# Fitting an antibody Fv to a HicA family toxin

How does a binder grip a surface where charged and oily groups sit side by side? This site on an addiction module toxin of the HicA family mixes lysines and glutamines with hydrophobic side chains and exposed backbone. A binder has to cover the nonpolar parts while leaving the polar groups either a partner or access to water.

Target sequence: MSIVPMVKPKELIKVLLKAGFKIIRQTGSHVRLERQFDRSIRVTVPIHNNDLPRRLLMDILKQAGLTVEKLKELL

Starting antibody Fv: VH: QITLKESGPTLVKPTQTLTLTCTFSGFSIATSPYIGSWIRQPPGKALEWLALILIFDLKGNNPSLKSRLTVTKDTSKNQVVLTMTNMDPVDTATYYCARLTPDFNLDYWGQGTLVTVSS VL: DIQMTQSPSSLSTSVGDRVTITCRASQGILAFLAWYQQKPGKAPKLLIYEASSLQSGVASRFSGSGSGTDFTFTISSLQPEDVATYFCQQGYGLQWTFGQGTKLEIK

Co-folded model of the target and the binder:
Amino acid sequence: MSIVPMVKPKELIKVLLKAGFKIIRQTGSHVRLERQFDRSIRVTVPIHNNDLPRRLLMDILKQAGLTVEKLKELL
Amino acid sequence: QITLKESGPTLVKPTQTLTLTCTFSGFSIATSPYIGSWIRQPPGKALEWLALILIFDLKGNNPSLKSRLTVTKDTSKNQVVLTMTNMDPVDTATYYCARLTPDFNLDYWGQGTLVTVSS
Amino acid sequence: DIQMTQSPSSLSTSVGDRVTITCRASQGILAFLAWYQQKPGKAPKLLIYEASSLQSGVASRFSGSGSGTDFTFTISSLQPEDVATYFCQQGYGLQWTFGQGTKLEIK
Repeated sequence: MSIVPMVKPKELIKVLLKAGFKIIRQTGSHVRLERQFDRSIRVTVPIHNNDLPRRLLMDILKQAGLTVEKLKELL
Repeated sequence: QITLKESGPTLVKPTQTLTLTCTFSGFSIATSPYIGSWIRQPPGKALEWLALILIFDLKGNNPSLKSRLTVTKDTSKNQVVLTMTNMDPVDTATYYCARLTPDFNLDYWGQGTLVTVSS
Repeated sequence: DIQMTQSPSSLSTSVGDRVTITCRASQGILAFLAWYQQKPGKAPKLLIYEASSLQSGVASRFSGSGSGTDFTFTISSLQPEDVATYFCQQGYGLQWTFGQGTKLEIK
């Protein structure tokens, strides 16, 4: 497994938009996104200025159906 | 009924900074993750996208103009503001604001305001 | 930077004819493609979003198709009120682009 990059929430949201996700709503400091044409694929991203914890980033990528390789490509 | 209205100067001199304000009516920008965008159209020419703004101050700018553009929002006034520095006669155009949708397009547009840049 | 090449640049045809306009993106944009109608002196009006979805209040003779890089806009039976310039717009990510436009006239 290659090195997982450090990613801020805004950067991850931009990646998700390029992967075909849409922002559906905000609740407090969290943003819900769902995949274009497949609403069953959904993720929640916390919004803050710090890098995402690695475990949280990997969980979001798994829920989004994205690999670390795809993340690096869309960054 | 949702409407948008551009306001600001219609005549600016070269090198001046243009500030345009888009006021939303019938829609609150405070409650939507998708806010607005600015587009311009030189007389008789194609539409040119300038900038957009989303929730959490997420922004996009036309890369050929990005050093000159600032887009901000004022949710208390229900407004989106475009600032464009160092205006030149080539920037003469009708400037539109429009509402950004979740499908990444523009469903409501202002009527546009012609900005002329000349000595 | 994603370029949108719109074709043809102008088109003159008859009432009742089928009209086809295409847009090609310089890279894949999934289905983040919209079509707008603009009449002289007016702001653009959204007709089609998500490549193929009809905007509310838009006549059913307008349609769109495509994904990836190649997109098509169709008017099934041209009406006099459809005389306008038509623009495509890609909304992939946070850097958008409009096509150059297609001027549609009636013979």

All structures and binding effects here are computational predictions, with no experimental measurement behind them. Each candidate is compared with the parent sequence, meaning the best design up to that point. Binder residues carry the prefix VH or VL, and residues without it belong to the target. Numbering runs sequentially along each chain.

## 1. VH L54N

VH Leu54, in CDR-H2, only grazes Ile23. Can a polar asparagine take its place?

The modelled interface deteriorates sharply, and the mutation is dropped. No reliable pose emerges, so there are no new contacts to read. The leucine may support the shape of its loop, since its slight target contact explains little.

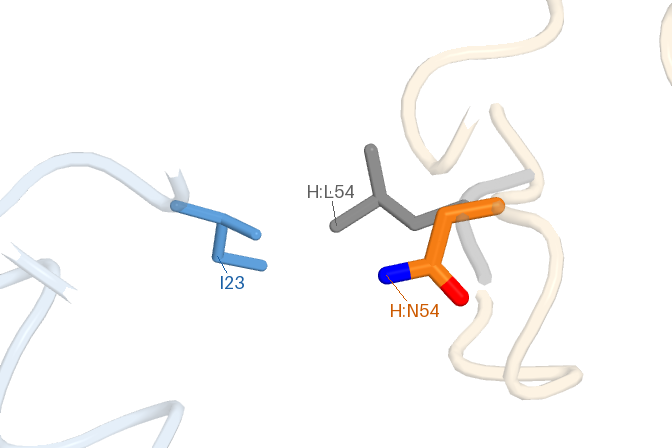
VH L54N laid onto the parent's pose near Ile23, with the old side chain gray, the new one orange and the target residue blue. In every panel, a dashed line is a polar contact in that particular model; the text counts only contacts that most of the models share.

## 2. VL L94W

VL Leu94, in CDR-L3, rests against Lys14 and Leu17 on a target helix. What does a tryptophan do here?

It is expected to hurt binding, so leucine stays. The tryptophan keeps both contacts, reaches Lys18 and hydrogen bonds to the Lys14 backbone. VH Lys59 also gains a backbone hydrogen bond with Lys14, but VH Ile55 leaves Gln26. The bulky ring may shift the fit elsewhere.

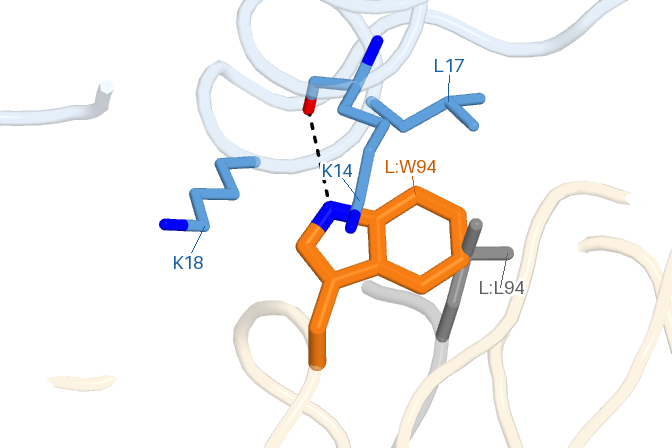
VL L94W beside target Lys14, Leu17 and Lys18.

## 3. VH F56M

VH Phe56 lies against Gln26, Val31 and Ile47, and its backbone hydrogen bonds to Lys10. How does a flexible methionine compare?

The modelled interface holds about level, and the parent sequence stands. Methionine retains the hydrogen bond and packs against Lys10, Ile13 and Ile47, while VH Leu58 loses Ile13 and VL Glu50 stops packing against Gln36. One hydrophobic arrangement seems to substitute for another.

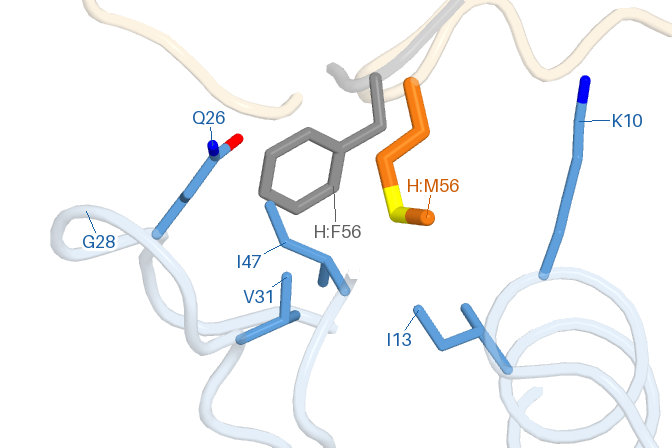
VH F56M among target residues including Lys10, Ile13, Gln26, Val31 and Ile47.

## 4. VL L30F

VL Leu30, in CDR-L1, brushes Lys18, Ala19, Gly20 and Gln36. What happens when it becomes phenylalanine?

The modelled interface improves, and this candidate becomes the parent sequence. The ring settles onto Ala19 and Gly20, and nearby VL Phe32 gains contact with Lys22. Such small target residues leave the backbone accessible, which probably suits a broad, flat side chain.

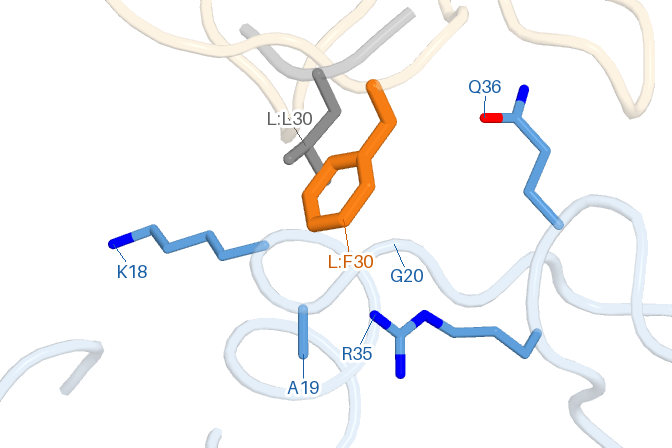
VL L30F with target Lys18, Ala19, Gly20, Arg35 and Gln36.

## 5. VL Y92L

VL Tyr92 leans on Lys18 and hydrogen bonds to its backbone. How does leucine fare in that spot?

The mutation is expected to help binding and is carried forward. Leucine still packs against Lys18, though the hydrogen bond goes, as does the packing of VL Glu50 against Gln36. Perhaps a compact aliphatic group fits the lysine's hydrocarbon stem well, and the hydrogen bond barely repaid the cost of shedding water.

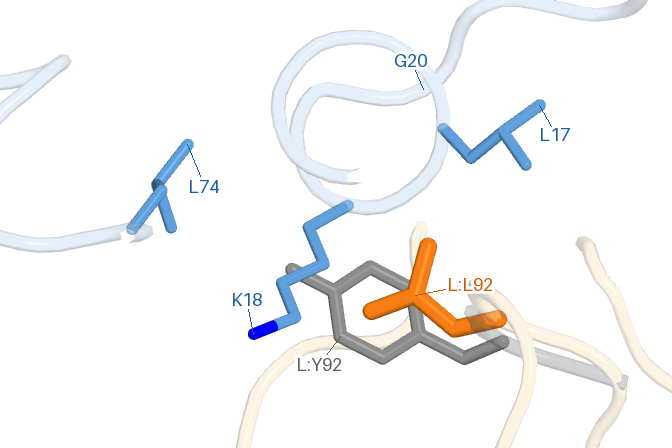
VL Y92L near target Leu17, Lys18, Gly20 and Leu74.

## 6. VH N105S

VH Asn105, in CDR-H3, has no lasting contact with the target. Does a change to serine matter?

Predicted binding is essentially unchanged, and asparagine is retained. Serine makes no steady contact either, so this exchange of small polar residues probably has little bearing on the interface.

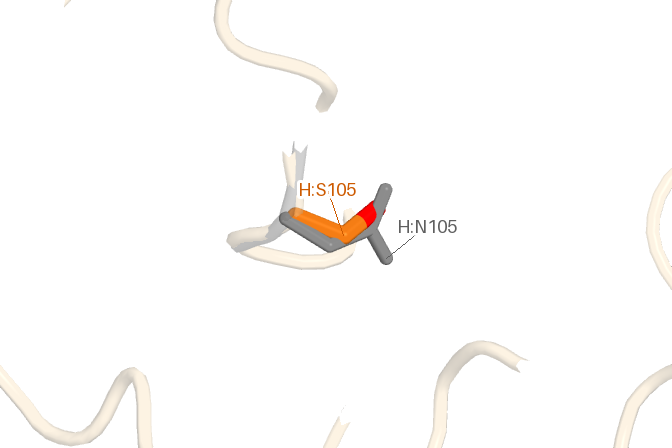
VH N105S, with no target residue close enough to be drawn.

## 7. VL F30V

VL Phe30 now covers Ala19 and Gly20. What follows if valine replaces it?

The modelled interface deteriorates, so phenylalanine remains. Valine loses both contacts and merely skims Gln36. Together with the earlier leucine, this suggests that the position needs the reach or flat face of a ring as well as hydrophobicity.

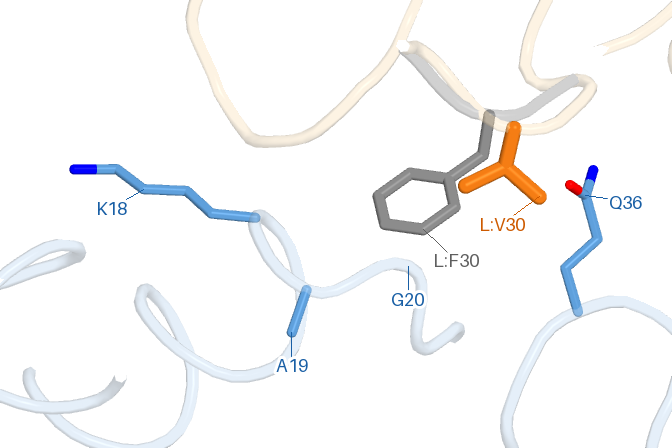
VL F30V beside target Lys18, Ala19, Gly20 and Gln36.

## 8. VL G93L

VL Gly93 makes only glancing contact with Leu17 and Lys18. What is the effect of giving it a leucine side chain?

This is expected to hurt binding badly, and the candidate is set aside. Leucine packs against Lys18, and VL Glu50 regains its packing with Gln36, gains that do not explain the result. CDR-L3 may depend on glycine's small size or backbone freedom.

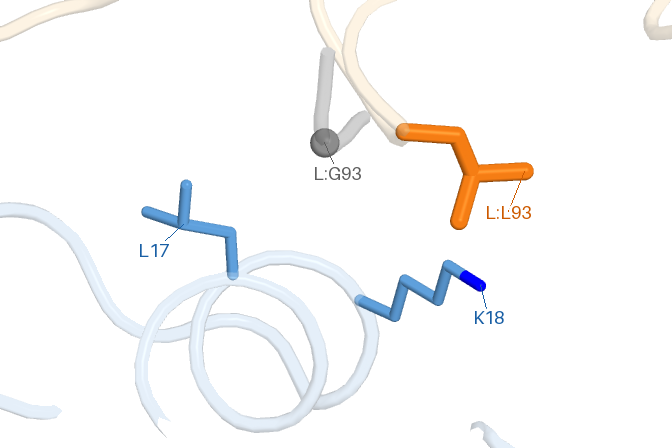
VL G93L next to target Leu17 and Lys18.

## 9. VH F56L

The ring of VH Phe56 spans Gln26, Val31 and Ile47, with its backbone bonded to Lys10. Can leucine do the same job?

There is no clear change in the modelled interface, and the parent sequence is kept. Leucine preserves the hydrogen bond but packs only against Ile47. Methionine keeps those features too, so they may matter more than aromaticity.

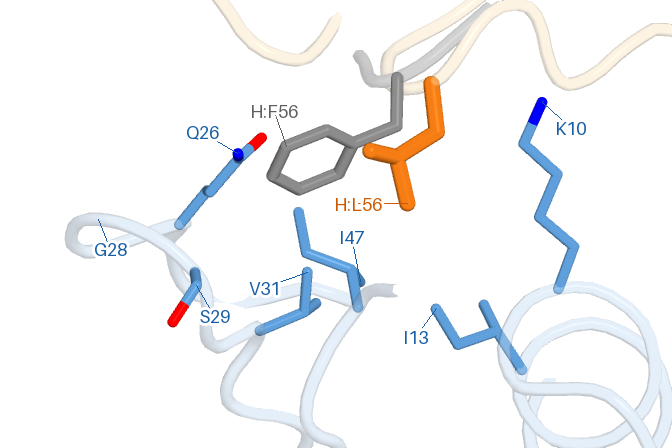
VH F56L with nearby target residues including Lys10, Gln26, Val31 and Ile47.

## 10. VH F56H

What if VH Phe56, with those same contacts to Lys10, Gln26, Val31 and Ile47, becomes histidine?

The modelled interface deteriorates severely, and the mutation is discarded. The binder cannot be placed with confidence. Because phenylalanine, methionine and leucine all serve, the likely problem is a polar ring facing the hydrophobic patch around Ile47.

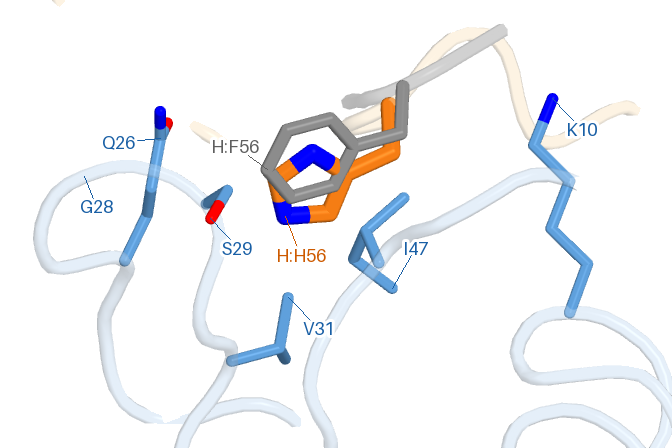
VH F56H laid onto the parent's pose, near target Lys10, Gln26, Val31 and Ile47.

## 11. VL F32A

VL Phe32 sits against Gly20, Lys22 and Gln36. What comes of trimming it to alanine?

A large loss of binding is predicted, so the ring stays. Alanine hardly reaches Gln36, and neighbouring VL Ala31 loses a backbone hydrogen bond to that residue. The phenylalanine appears both to fill space and to hold CDR-L1 in position.

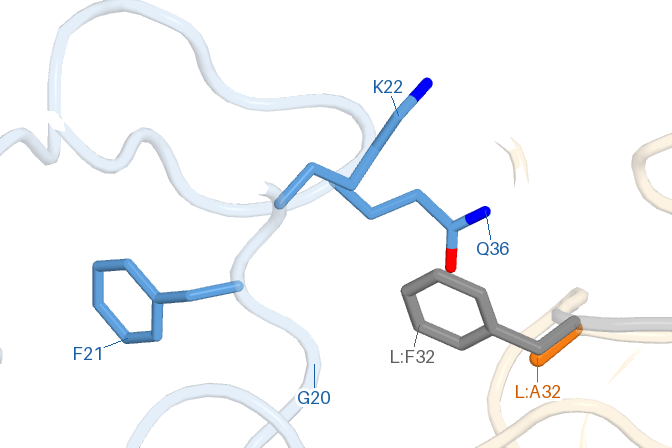
VL F32A facing target Gly20, Phe21, Lys22 and Gln36.

## 12. VH P33F

VH Pro33, in CDR-H1, contacts Ile23. How does the larger phenylalanine perform?

It is expected neither to help nor to hurt, and is not adopted. The ring touches Ile23, Arg25 and Gln26, and VH Phe104 picks up Lys22, but VH Ile55 loses Gln26. The gains and the loss may cancel.

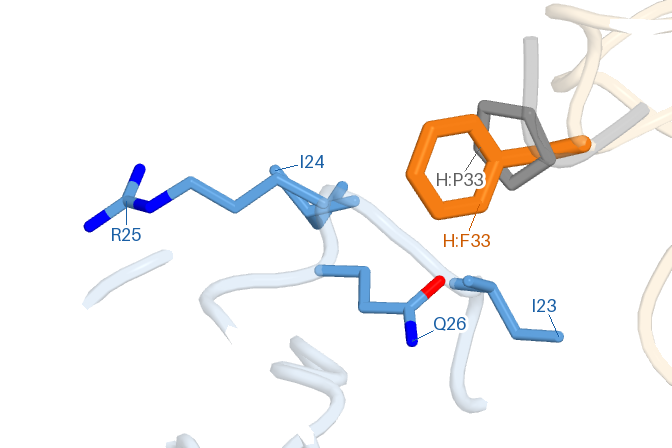
VH P33F alongside target Ile23, Ile24, Arg25 and Gln26.

## 13. VH P102E

VH Pro102 lies just within reach of Lys22. What does a negatively charged glutamate do near that lysine?

The modelled interface stays much as it was, and proline is kept. Glutamate only brushes Lys22 and Ile23, forming no salt bridge, while VL Glu50 loses its hydrogen bond to Gln36. Lys22 already pairs with VH Asp103 and VL Glu50, so another acid may have little to add.

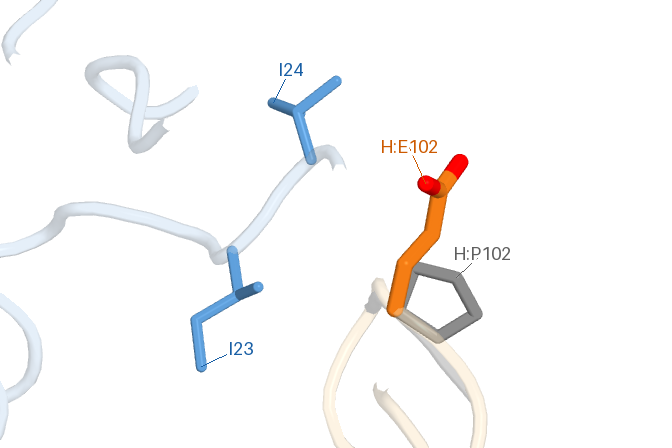
VH P102E near target Ile23 and Ile24.

## 14. VH F104G

VH Phe104, in CDR-H3, presses against Leu17. What happens when glycine removes the side chain altogether?

The modelled interface improves, making this candidate the new parent sequence. Glycine has no steady target contact, so the contacts do not account for the gain. Removing the ring may relieve crowding or let the loop relax beside the salt bridge made by VH Asp103.

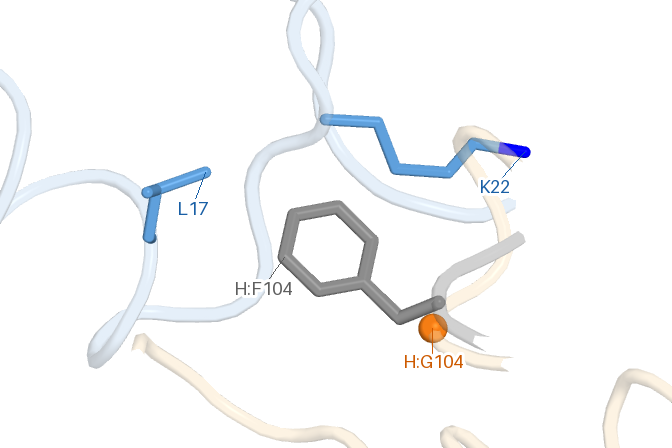
VH F104G with target Leu17 and Lys22.

## 15. VL G93W

VL Gly93 still only grazes Leu17 and Lys18. How does tryptophan behave there?

The mutation is expected to hurt binding, and glycine stays. Tryptophan packs against both residues, but VH Leu58 comes away from Ile13 and Lys14. As with leucine at this position, the added side chain probably disturbs the loop or its seating on the helix.

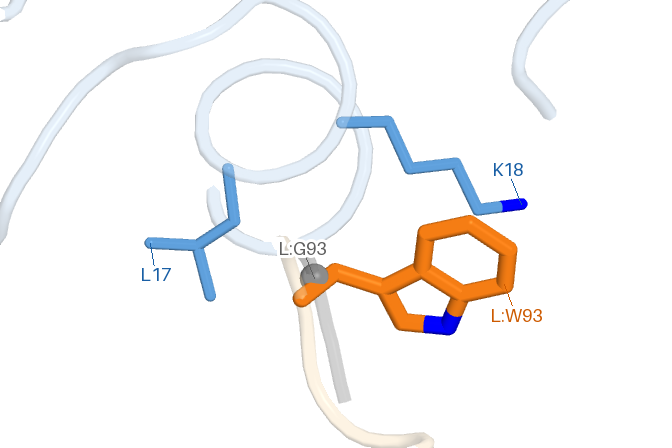
VL G93W beside target Leu17 and Lys18.

## 16. VH Y34V

VH Tyr34 rests on Ile23 and hydrogen bonds to its backbone. What difference does valine make?

Predicted binding is about the same, and the parent sequence continues unchanged. Valine makes no lasting target contact, while VH Pro33 gains one with Arg25. That may compensate, or the tyrosine may contribute less than its contacts suggest.

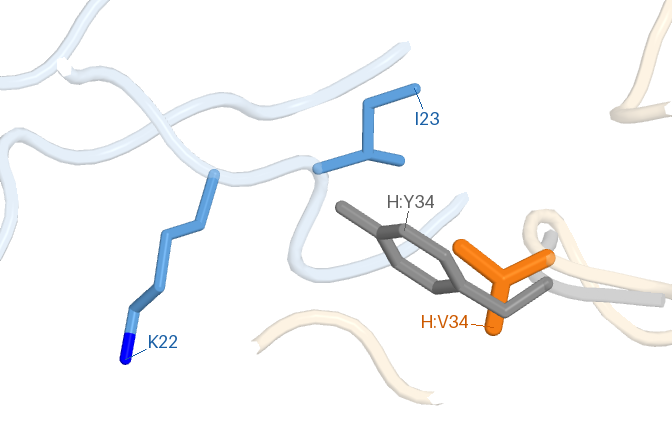
VH Y34V next to target Lys22 and Ile23.

## 17. VH L54R

VH Leu54 has only its faint contact with Ile23. What results from placing arginine there?

The modelled interface deteriorates greatly, and leucine is retained. The binder adopts a different pose, in which arginine packs against Asp38 and Ile41, forms a salt bridge with Asp38 and hydrogen bonds to Ser40. Taken with the asparagine candidate, this suggests that the original pose relies on a nonpolar residue here.

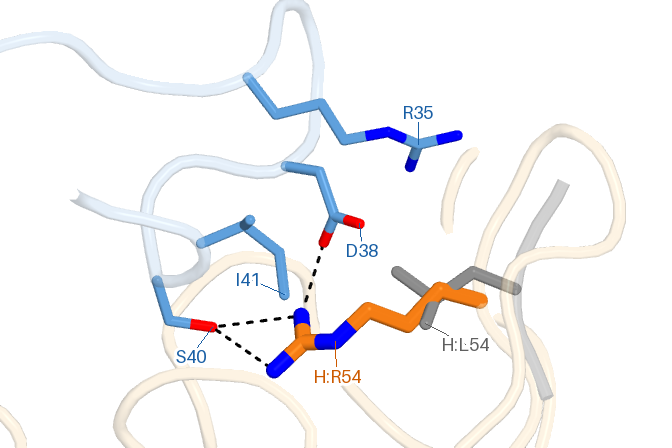
VH L54R, with the old binder laid onto the new pose near target Arg35, Asp38, Ser40 and Ile41.

## 18. VL F32L

VL Phe32 contacts Gly20, Lys22 and Gln36. Can leucine stand in for it?

The exchange is expected to hurt binding and is not kept. Leucine holds on to Gln36 but loses Gly20 and Lys22. The penalty is smaller than with alanine, consistent with a position that rewards coverage of all this surface.

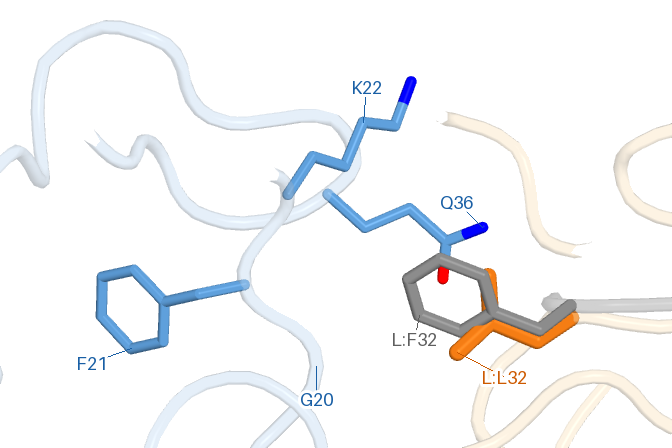
VL F32L facing target Gly20, Phe21, Lys22 and Gln36.

## What this target wants from a binder

The best design combines VL L30F/Y92L with VH F104G. Its interface is modelled with confidence, and its predicted binding is far better than that of the start.

Final sequence: VH: QITLKESGPTLVKPTQTLTLTCTFSGFSIATSPYIGSWIRQPPGKALEWLALILIFDLKGNNPSLKSRLTVTKDTSKNQVVLTMTNMDPVDTATYYCARLTPDGNLDYWGQGTLVTVSS VL: DIQMTQSPSSLSTSVGDRVTITCRASQGIFAFLAWYQQKPGKAPKLLIYEASSLQSGVASRFSGSGSGTDFTFTISSLQPEDVATYFCQQGLGLQWTFGQGTKLEIK

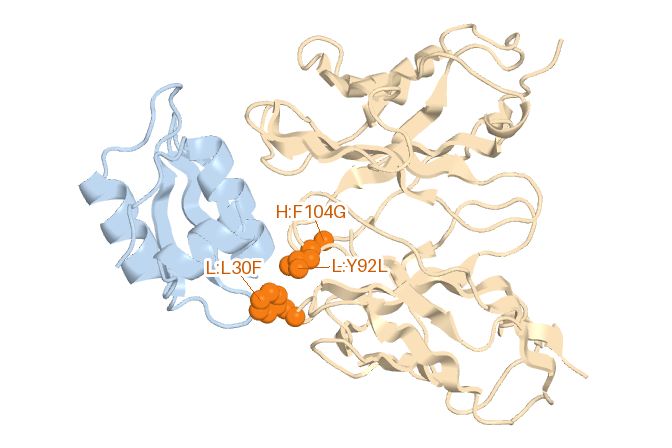
The whole final complex, with the target pale blue, the binder pale orange and the side chains that differ from the start as orange spheres.

The predictions favor aromatic rings at VL positions 30 and 32, covering Ala19, Gly20, Lys22 and Gln36. Smaller aliphatic residues do less well at both. Along the target helix they favor leucine over the larger aromatics tried at VL positions 92 and 94, with glycine between them.

In CDR-H2, the preference is for leucine at VH position 54 and a nonpolar residue facing Ile47 at VH position 56, where phenylalanine, methionine and leucine are comparable. In CDR-H3, glycine is preferred to phenylalanine at VH position 104. The mutations tried at VH positions 33, 34, 102 and 105 make little difference.

The final model also pairs Lys22 with VH Asp103 and VL Glu50, and lays VH Leu58 against Lys10, Ile13 and Lys14. VH Ile55 meets Gln26, and VL Ala31 meets Gln36 and Phe37. None of these binder residues is mutated here, so their importance is inferred from the structure alone.

The changes to avoid, according to the predictions, are polar side chains at VH positions 54 and 56, smaller replacements for the CDR-L1 rings, and extra bulk at VL positions 93 and 94, even when that bulk adds contacts.